Mutations in a nanobody designed against elongation factor 1-beta

The target was elongation factor 1-beta from Thermoplasmata.

Target sequence: MNALNAGLWGRDKMGEVSMTIRIMPDDAGMDMEKLKESVVKVLPDYAKLVGTEEKPIAFGLKALLVKIIMPDQSPDELIDKISTVEHVENAEIQDLSLI

Starting nanobody, numbered sequentially along the chain: EVQLVESGGGLVQAGGSLRLSCAASGFTVRDYIMGWYRQAPGKQRVVVASIFKRGTTYYPDSVKGRFTISRDNAKNTVYLQMNSLKPEDTAVYYCAKGDSMRTLDIHWGQGTQVTVSS

Folding the sequences together gives this model.
Amino acid sequence: MNALNAGLWGRDKMGEVSMTIRIMPDDAGMDMEKLKESVVKVLPDYAKLVGTEEKPIAFGLKALLVKIIMPDQSPDELIDKISTVEHVENAEIQDLSLI
Amino acid sequence: EVQLVESGGGLVQAGGSLRLSCAASGFTVRDYIMGWYRQAPGKQRVVVASIFKRGTTYYPDSVKGRFTISRDNAKNTVYLQMNSLKPEDTAVYYCAKGDSMRTLDIHWGQGTQVTVSS
């Protein structure tokens, strides 16, 4: 009985997506660094953080933009986790690209 | 139809006070982010006060401690109390309604002139 030695030469990068998630706080007085820390803490292991930035929007609110790389799969669990964070009013995908 | 009608602007001496009113119709002010912006000649329209759905407020440093936003949900009206007015507060003041937190589009009133003489 011979096991086939499947081609394990080199590691292929599985299909991945890059996405930017726009997060709106529920209050302009929210400490944006604390919000960032809380959001990053709930990211699942498969979602690799690339970076964050703040973008002024209106009424003195700033949005938190979170850029991640993850496998090409449903983002629903990721969005649900972020949406559970205290003081997150809204989380939605702003940009999504196959890599 | 969303409408915002500002009133209460006028001429006032430096150090004086004014109270602006924004009568809203077509929606309930309690359910939305409401704010006041101002636009001085040749400048961009900038926020000077906001009141959020939960009742918390925001003020930029330039007016903090002098301006107070409030709302009267029974009258569906938003106010801006402006104290200790300075010549640099001279501007057209606009009531603003934030729509969806998803887009945060702004609906503007027509504006009311405030002129602060030295």

All structures and binding outcomes described here were computed, and none was measured.

1. G98L, in CDR3, was predicted to bind more tightly than the starting design. Gly98 had only grazed target Phe59, whereas Leu98 packed against its ring, and binder Leu104 gained a contact with target Arg22. The leucine probably extended the largely hydrophobic pocket that binder Ile33, Tyr37, Val47, Ser50, Ala96 and Ile106 formed around this phenylalanine. The mutant became the incumbent.

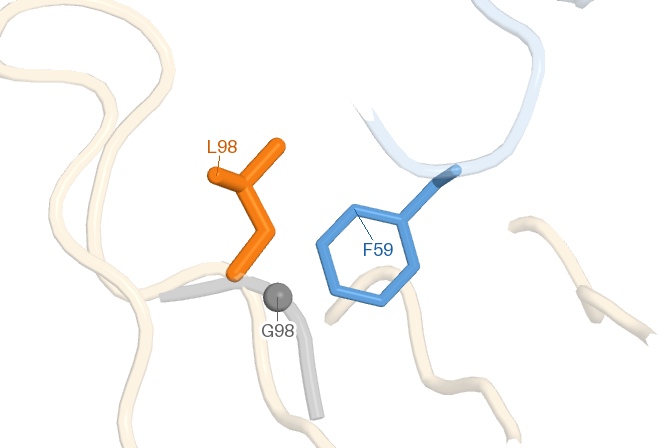
G98L beside target Phe59, with the old side chain in gray, the new one in orange and the target in blue. Throughout, dashed lines are the polar contacts of just the one model drawn; a bond that most other predictions lack is treated as absent in the text.

2. With R54P, A96Y and I106W, the modelled interface deteriorated sharply. In CDR2, Pro54 rested on target Asp27, but the salt bridge from Arg54 to target Asp26 was gone. The enlarged CDR3 residues still contacted target Phe59, while binder Ile33 and Tyr37 lost their hold on it, suggesting an overfilled pocket. Either change could have contributed, and the incumbent was kept.

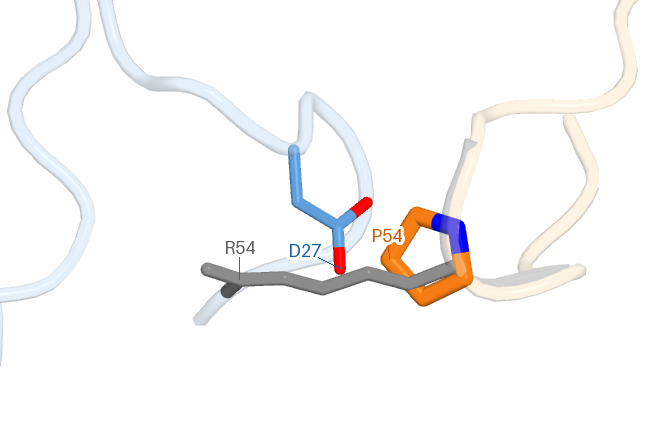
R54P near target Asp27, with the previous binder superimposed on the new pose.

3. R102Q left predicted binding essentially unchanged and was not adopted. Gln102, in CDR3, gave up the arginine's packing against target Glu92 but kept the backbone hydrogen bond to target Arg22. The main chain therefore seemed to matter more here than the arginine side chain.

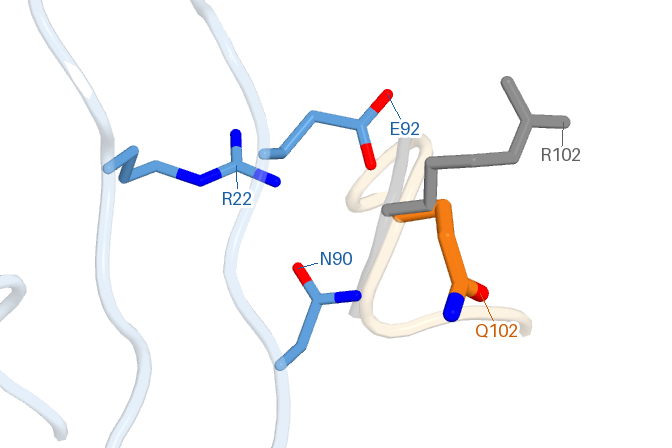
R102Q with target Arg22, Asn90 and Glu92.

4. The combination of K53R, T56S and M101P was expected to enhance affinity, and all three were carried forward. In CDR2, Arg53 preserved the salt bridge to target Glu89, and Ser56 the hydrogen bond to target Asp27. In CDR3, Pro101 retained contacts with target Arg22 and Met24, exchanging those with Leu61 and Glu89 for Asn90. Binder Phe52 also reached target Asp27, and binder Leu98 reached target Met24. Proline may have stiffened the loop favorably, although no mutation was tested alone.

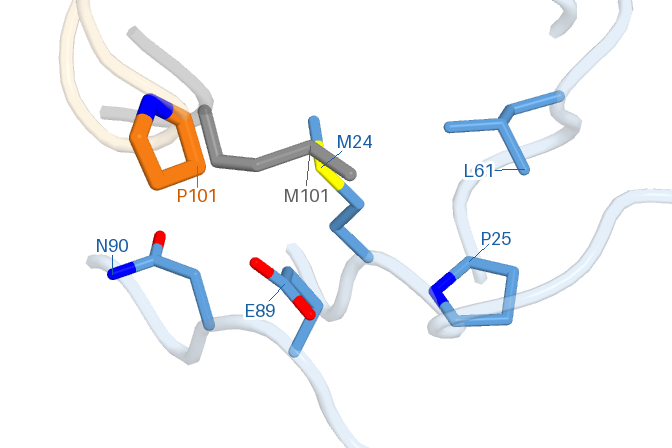
M101P among target Met24, Leu61, Glu89 and Asn90.

5. The CDR3 mutant carrying S100D, R102D and D105E ranked higher and became the incumbent. Binder positions 100 and 105 had no persistent target contact before or after. Asp102 kept the backbone hydrogen bond to target Arg22 and added a hydrogen bond to target Asn90, but replaced a salt bridge to target Glu92 with a close approach of like charges. These mixed changes did not clearly explain the gain.

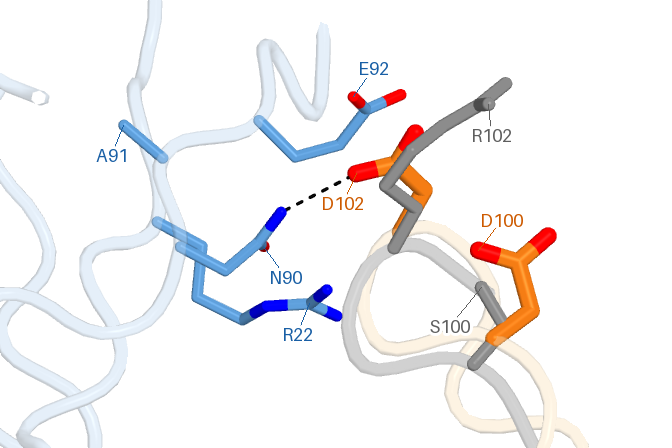
R102D and S100D with target Arg22, Asn90, Ala91 and Glu92.

6. Predicted binding was weaker with R53N, which was discarded. Asn53 still hydrogen-bonded to target Glu89, but a neutral amide apparently could not substitute for the arginine's salt bridge to this carboxylate.

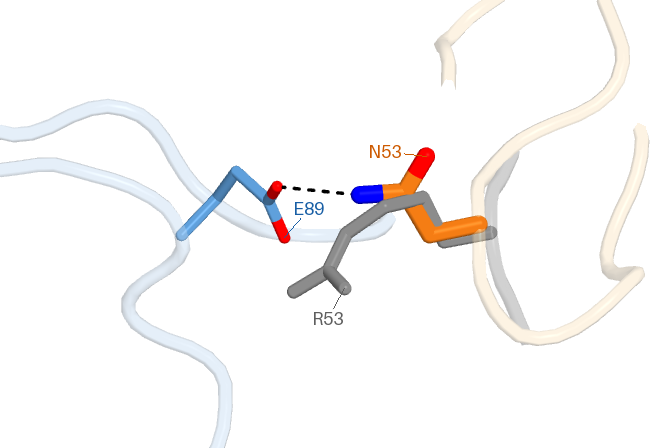
R53N beside target Glu89.

7. Y58V, in CDR2, was expected to reduce affinity greatly. Tyr58 had lain against target Ala28 and Gly60, spanning two loops. Valine reached only Ala28, and binder Phe52 lost contact with target Asp27. A broad ring probably covered these small residues better than a short, branched side chain could, and Tyr58 was retained.

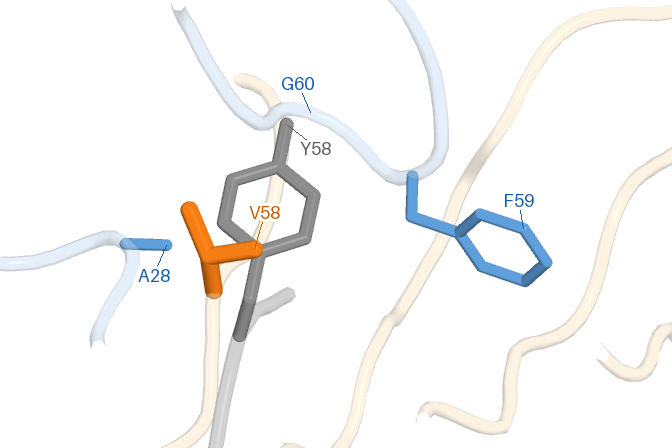
Y58V with target Ala28, Phe59 and Gly60.

8. Together, M34F, F52V and D102G ranked lower, leaving the incumbent in place. CDR1 position 34 remained marginal to target Phe59. Val52 held target Ala28 and Leu61 but lost Asp27, and Gly102 kept only its backbone hydrogen bond to target Arg22. Binder Tyr58 also left target Ala28. New contacts from binder Arg54 and Ser56 to target Asp26 and Ala28, respectively, apparently did not compensate, though the responsible mutation was not isolated.

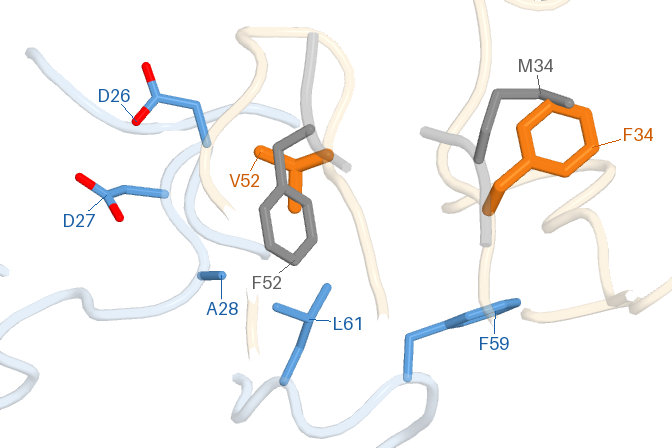
F52V and M34F with target Asp27, Ala28, Phe59 and Leu61.

9. The mutant with L98V, D102W and T103S ranked far lower and was rejected. In the incumbent, Leu98 packed against target Met24 and Phe59, Asp102 hydrogen-bonded to target Arg22 and Asn90, and Thr103 merely brushed that arginine. The mutant could not be placed reliably on the target, so its contacts offered no explanation.

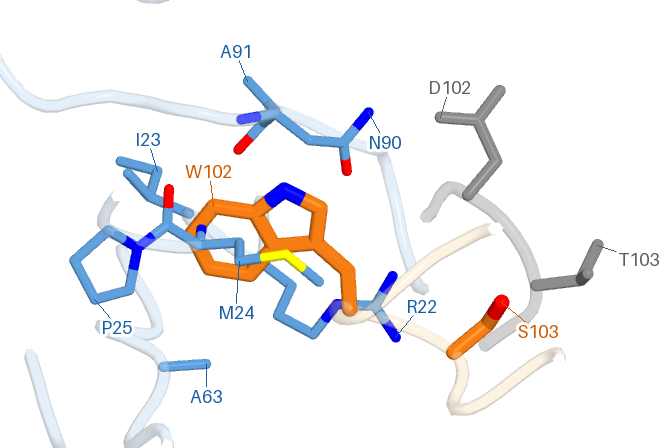
D102W and T103S overlaid on the earlier pose, near target Arg22, Met24 and Asn90.

10. F52H, R54H and L104G made predicted binding much weaker and were not kept. Both histidines hydrogen-bonded to the backbone of target Asp26, but the salt bridge to that residue disappeared, as did packing from binder position 52 onto target Ala28 and Leu61. Gly104 lacked the leucine's packing against target Arg22 and Ile57. Binder Leu98 and Pro101 also lost target Met24, and Pro101 its bond to target Arg22, suggesting that CDR3 had loosened.

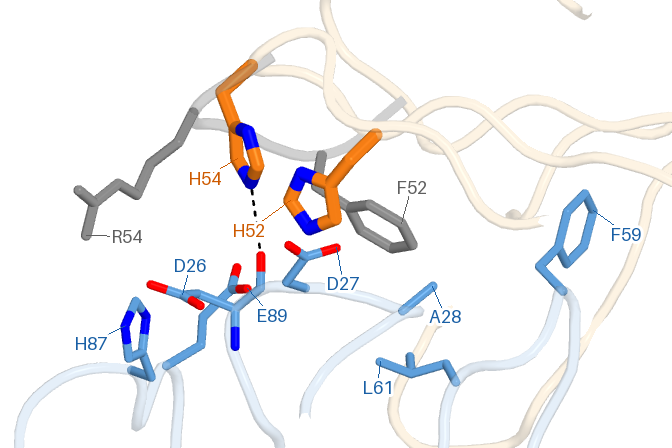
F52H and R54H with target Asp26, Asp27, Ala28 and Leu61.

11. I33F, in CDR1, ranked about level with the incumbent and did not replace it. Phe33 kept target Glu89 and traded Phe59 for Met24, Asp26 and Leu61, while binder Phe52 picked up target Phe59. The site appeared to have room for a ring, but the wider contact brought no predicted benefit.

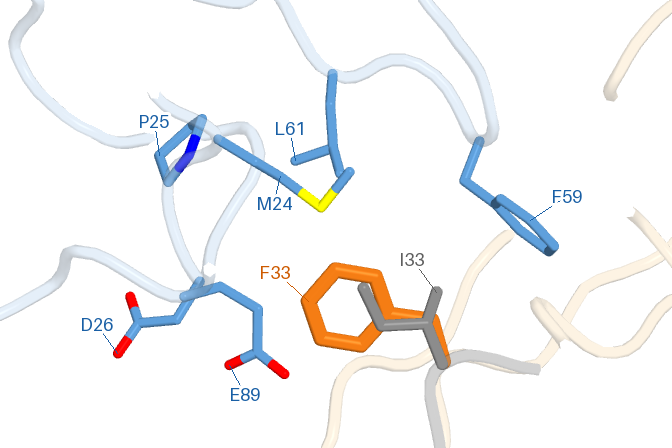
I33F among target Met24, Asp26, Phe59, Leu61 and Glu89.

12. On introduction of G35I, F52N and Y58L, the modelled interface deteriorated severely, and the incumbent stood. No dependable binding geometry emerged. The mutations added bulk at CDR1 Gly35, which had bordered target Phe59, and removed the rings that had covered target Asp27, Ala28, Gly60 and Leu61. Either effect could have been damaging.

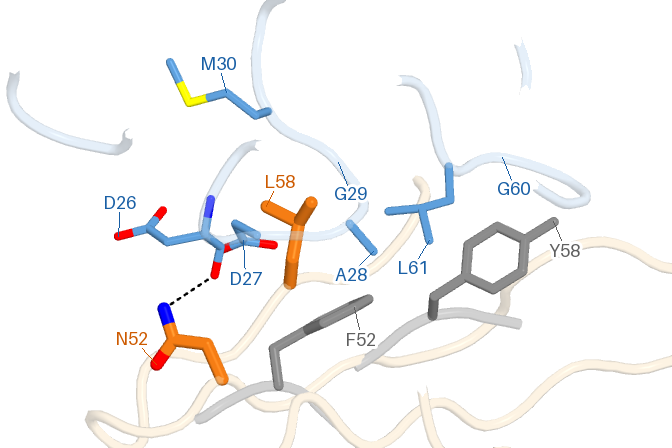
F52N and Y58L with target Asp27, Ala28, Gly60 and Leu61.

13. G35V alone was predicted to bind far more weakly and was dropped. Although Gly35 had scarcely touched target Phe59, replacing it left the binder's placement uncertain. Glycine probably left room for the target ring, so G35I may have sufficed to disrupt the preceding mutant.

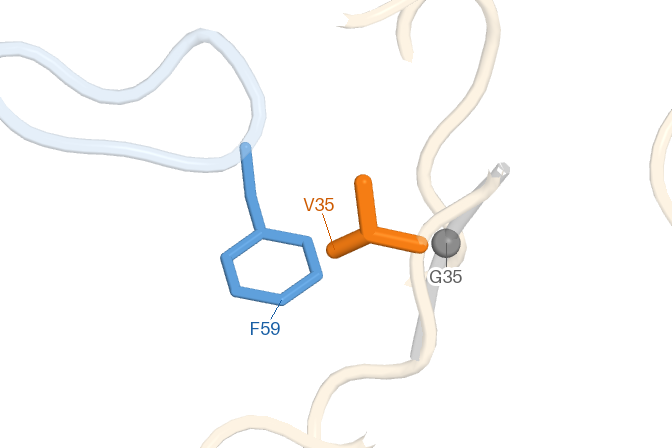
G35V overlaid on the earlier pose, beside target Phe59.

14. A large reduction in affinity was expected from S56D, P101A and D102G, and none was retained. Asp56 put a negative charge beside target Asp27, where serine had made a hydrogen bond. Ala101 kept target Met24 but lost Arg22 and Asn90, Gly102 lost target Asn90 and Glu92, and binder Leu98 withdrew from target Met24. Charge repulsion and a more flexible CDR3 were both plausible causes.

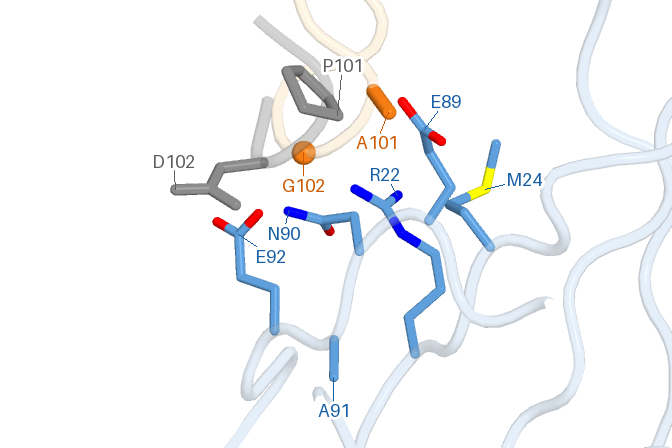
D102G and P101A with target Arg22, Met24, Asn90 and Glu92.

15. S50F, in CDR2, ranked far lower than the incumbent, which was kept. Ser50 had packed against target Phe59 and hydrogen-bonded to its backbone, whereas the mutant yielded no trustworthy complex. Phenylalanine lacked the hydroxyl and probably intruded on the space needed by the target loop.

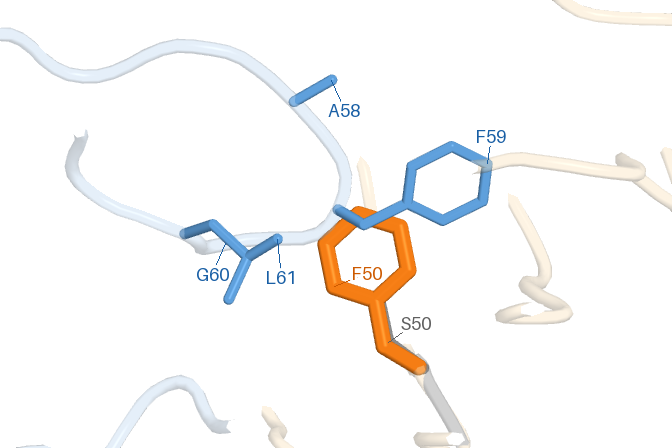
S50F overlaid on the earlier pose, near target Ala58, Phe59, Gly60 and Leu61.

16. For R54N, predicted binding was much weaker, and the mutation was rejected. Asn54 lost the salt bridge to target Asp26 and only skimmed target Ala28. Binder Arg53 switched from target Glu89 to Asp27, while binder Ser56 and Phe52 lost target Asp27 and Ala28, respectively. The Arg54 charge pair thus seemed to keep CDR2 aligned with this acidic loop.

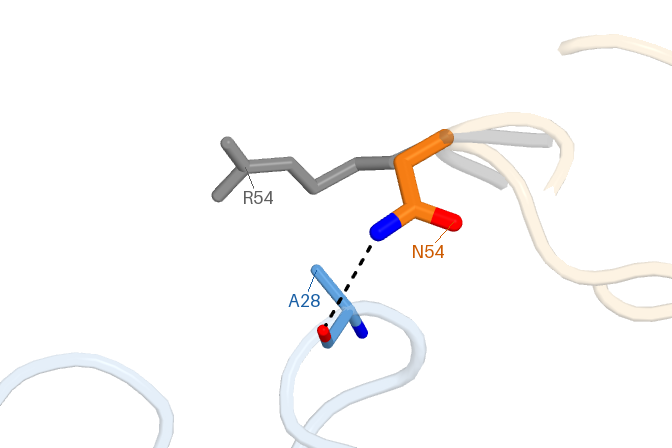
R54N near target Ala28, with the previous binder superimposed on the new pose.

The best design was mutant 5, which carried K53R, T56S, G98L, S100D, M101P, R102D and D105E. It ranked far higher than the starting nanobody, and its interface was modelled with confidence.

Final sequence: EVQLVESGGGLVQAGGSLRLSCAASGFTVRDYIMGWYRQAPGKQRVVVASIFRRGSTYYPDSVKGRFTISRDNAKNTVYLQMNSLKPEDTAVYYCAKLDDPDTLEIHWGQGTQVTVSS

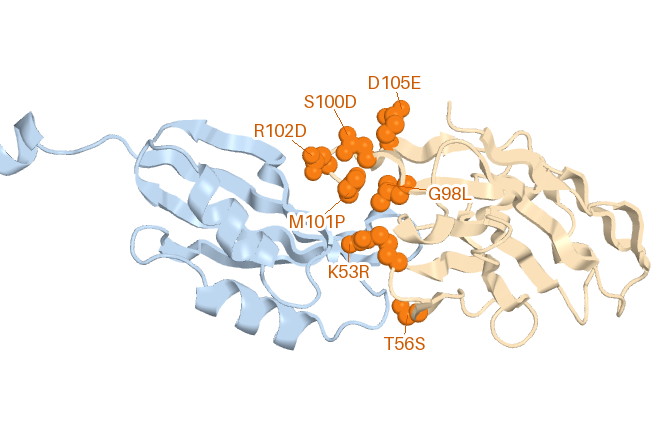
The final complex, with the target in pale blue, the binder in pale orange and side chains that differ from the start as orange spheres.

Overall, the predictions favored a binder that enclosed target Phe59 without crowding it. Binder Ile33, Tyr37, Val47, Ala96, Leu98 and Ile106 supplied hydrophobic walls, and Tyr37 and Ser50 hydrogen-bonded to the target backbone. Leucine at position 98 helped, whereas added bulk at Gly35 or Ser50 was strongly disfavored.

In CDR2, they favored positive side chains at 53 and 54 for target Glu89 and Asp26, a small hydroxyl residue at 56 for target Asp27, and aromatic rings at 52 and 58 over target Ala28, Gly60 and Leu61. In CDR3, the preferred arrangement had Pro101 on target Met24, Leu104 on target Arg22 and Ile57, and backbone hydrogen bonds from 101 and 102 to that arginine, with no need for a positive charge at 102. The clearest changes to avoid were crowding the pocket, neutralizing binder position 53 or 54, and removing the ring at 58. An acid at 56, replacement of Phe52 and glycine at 102 or 104 also looked unfavorable, but were seen only alongside other mutations.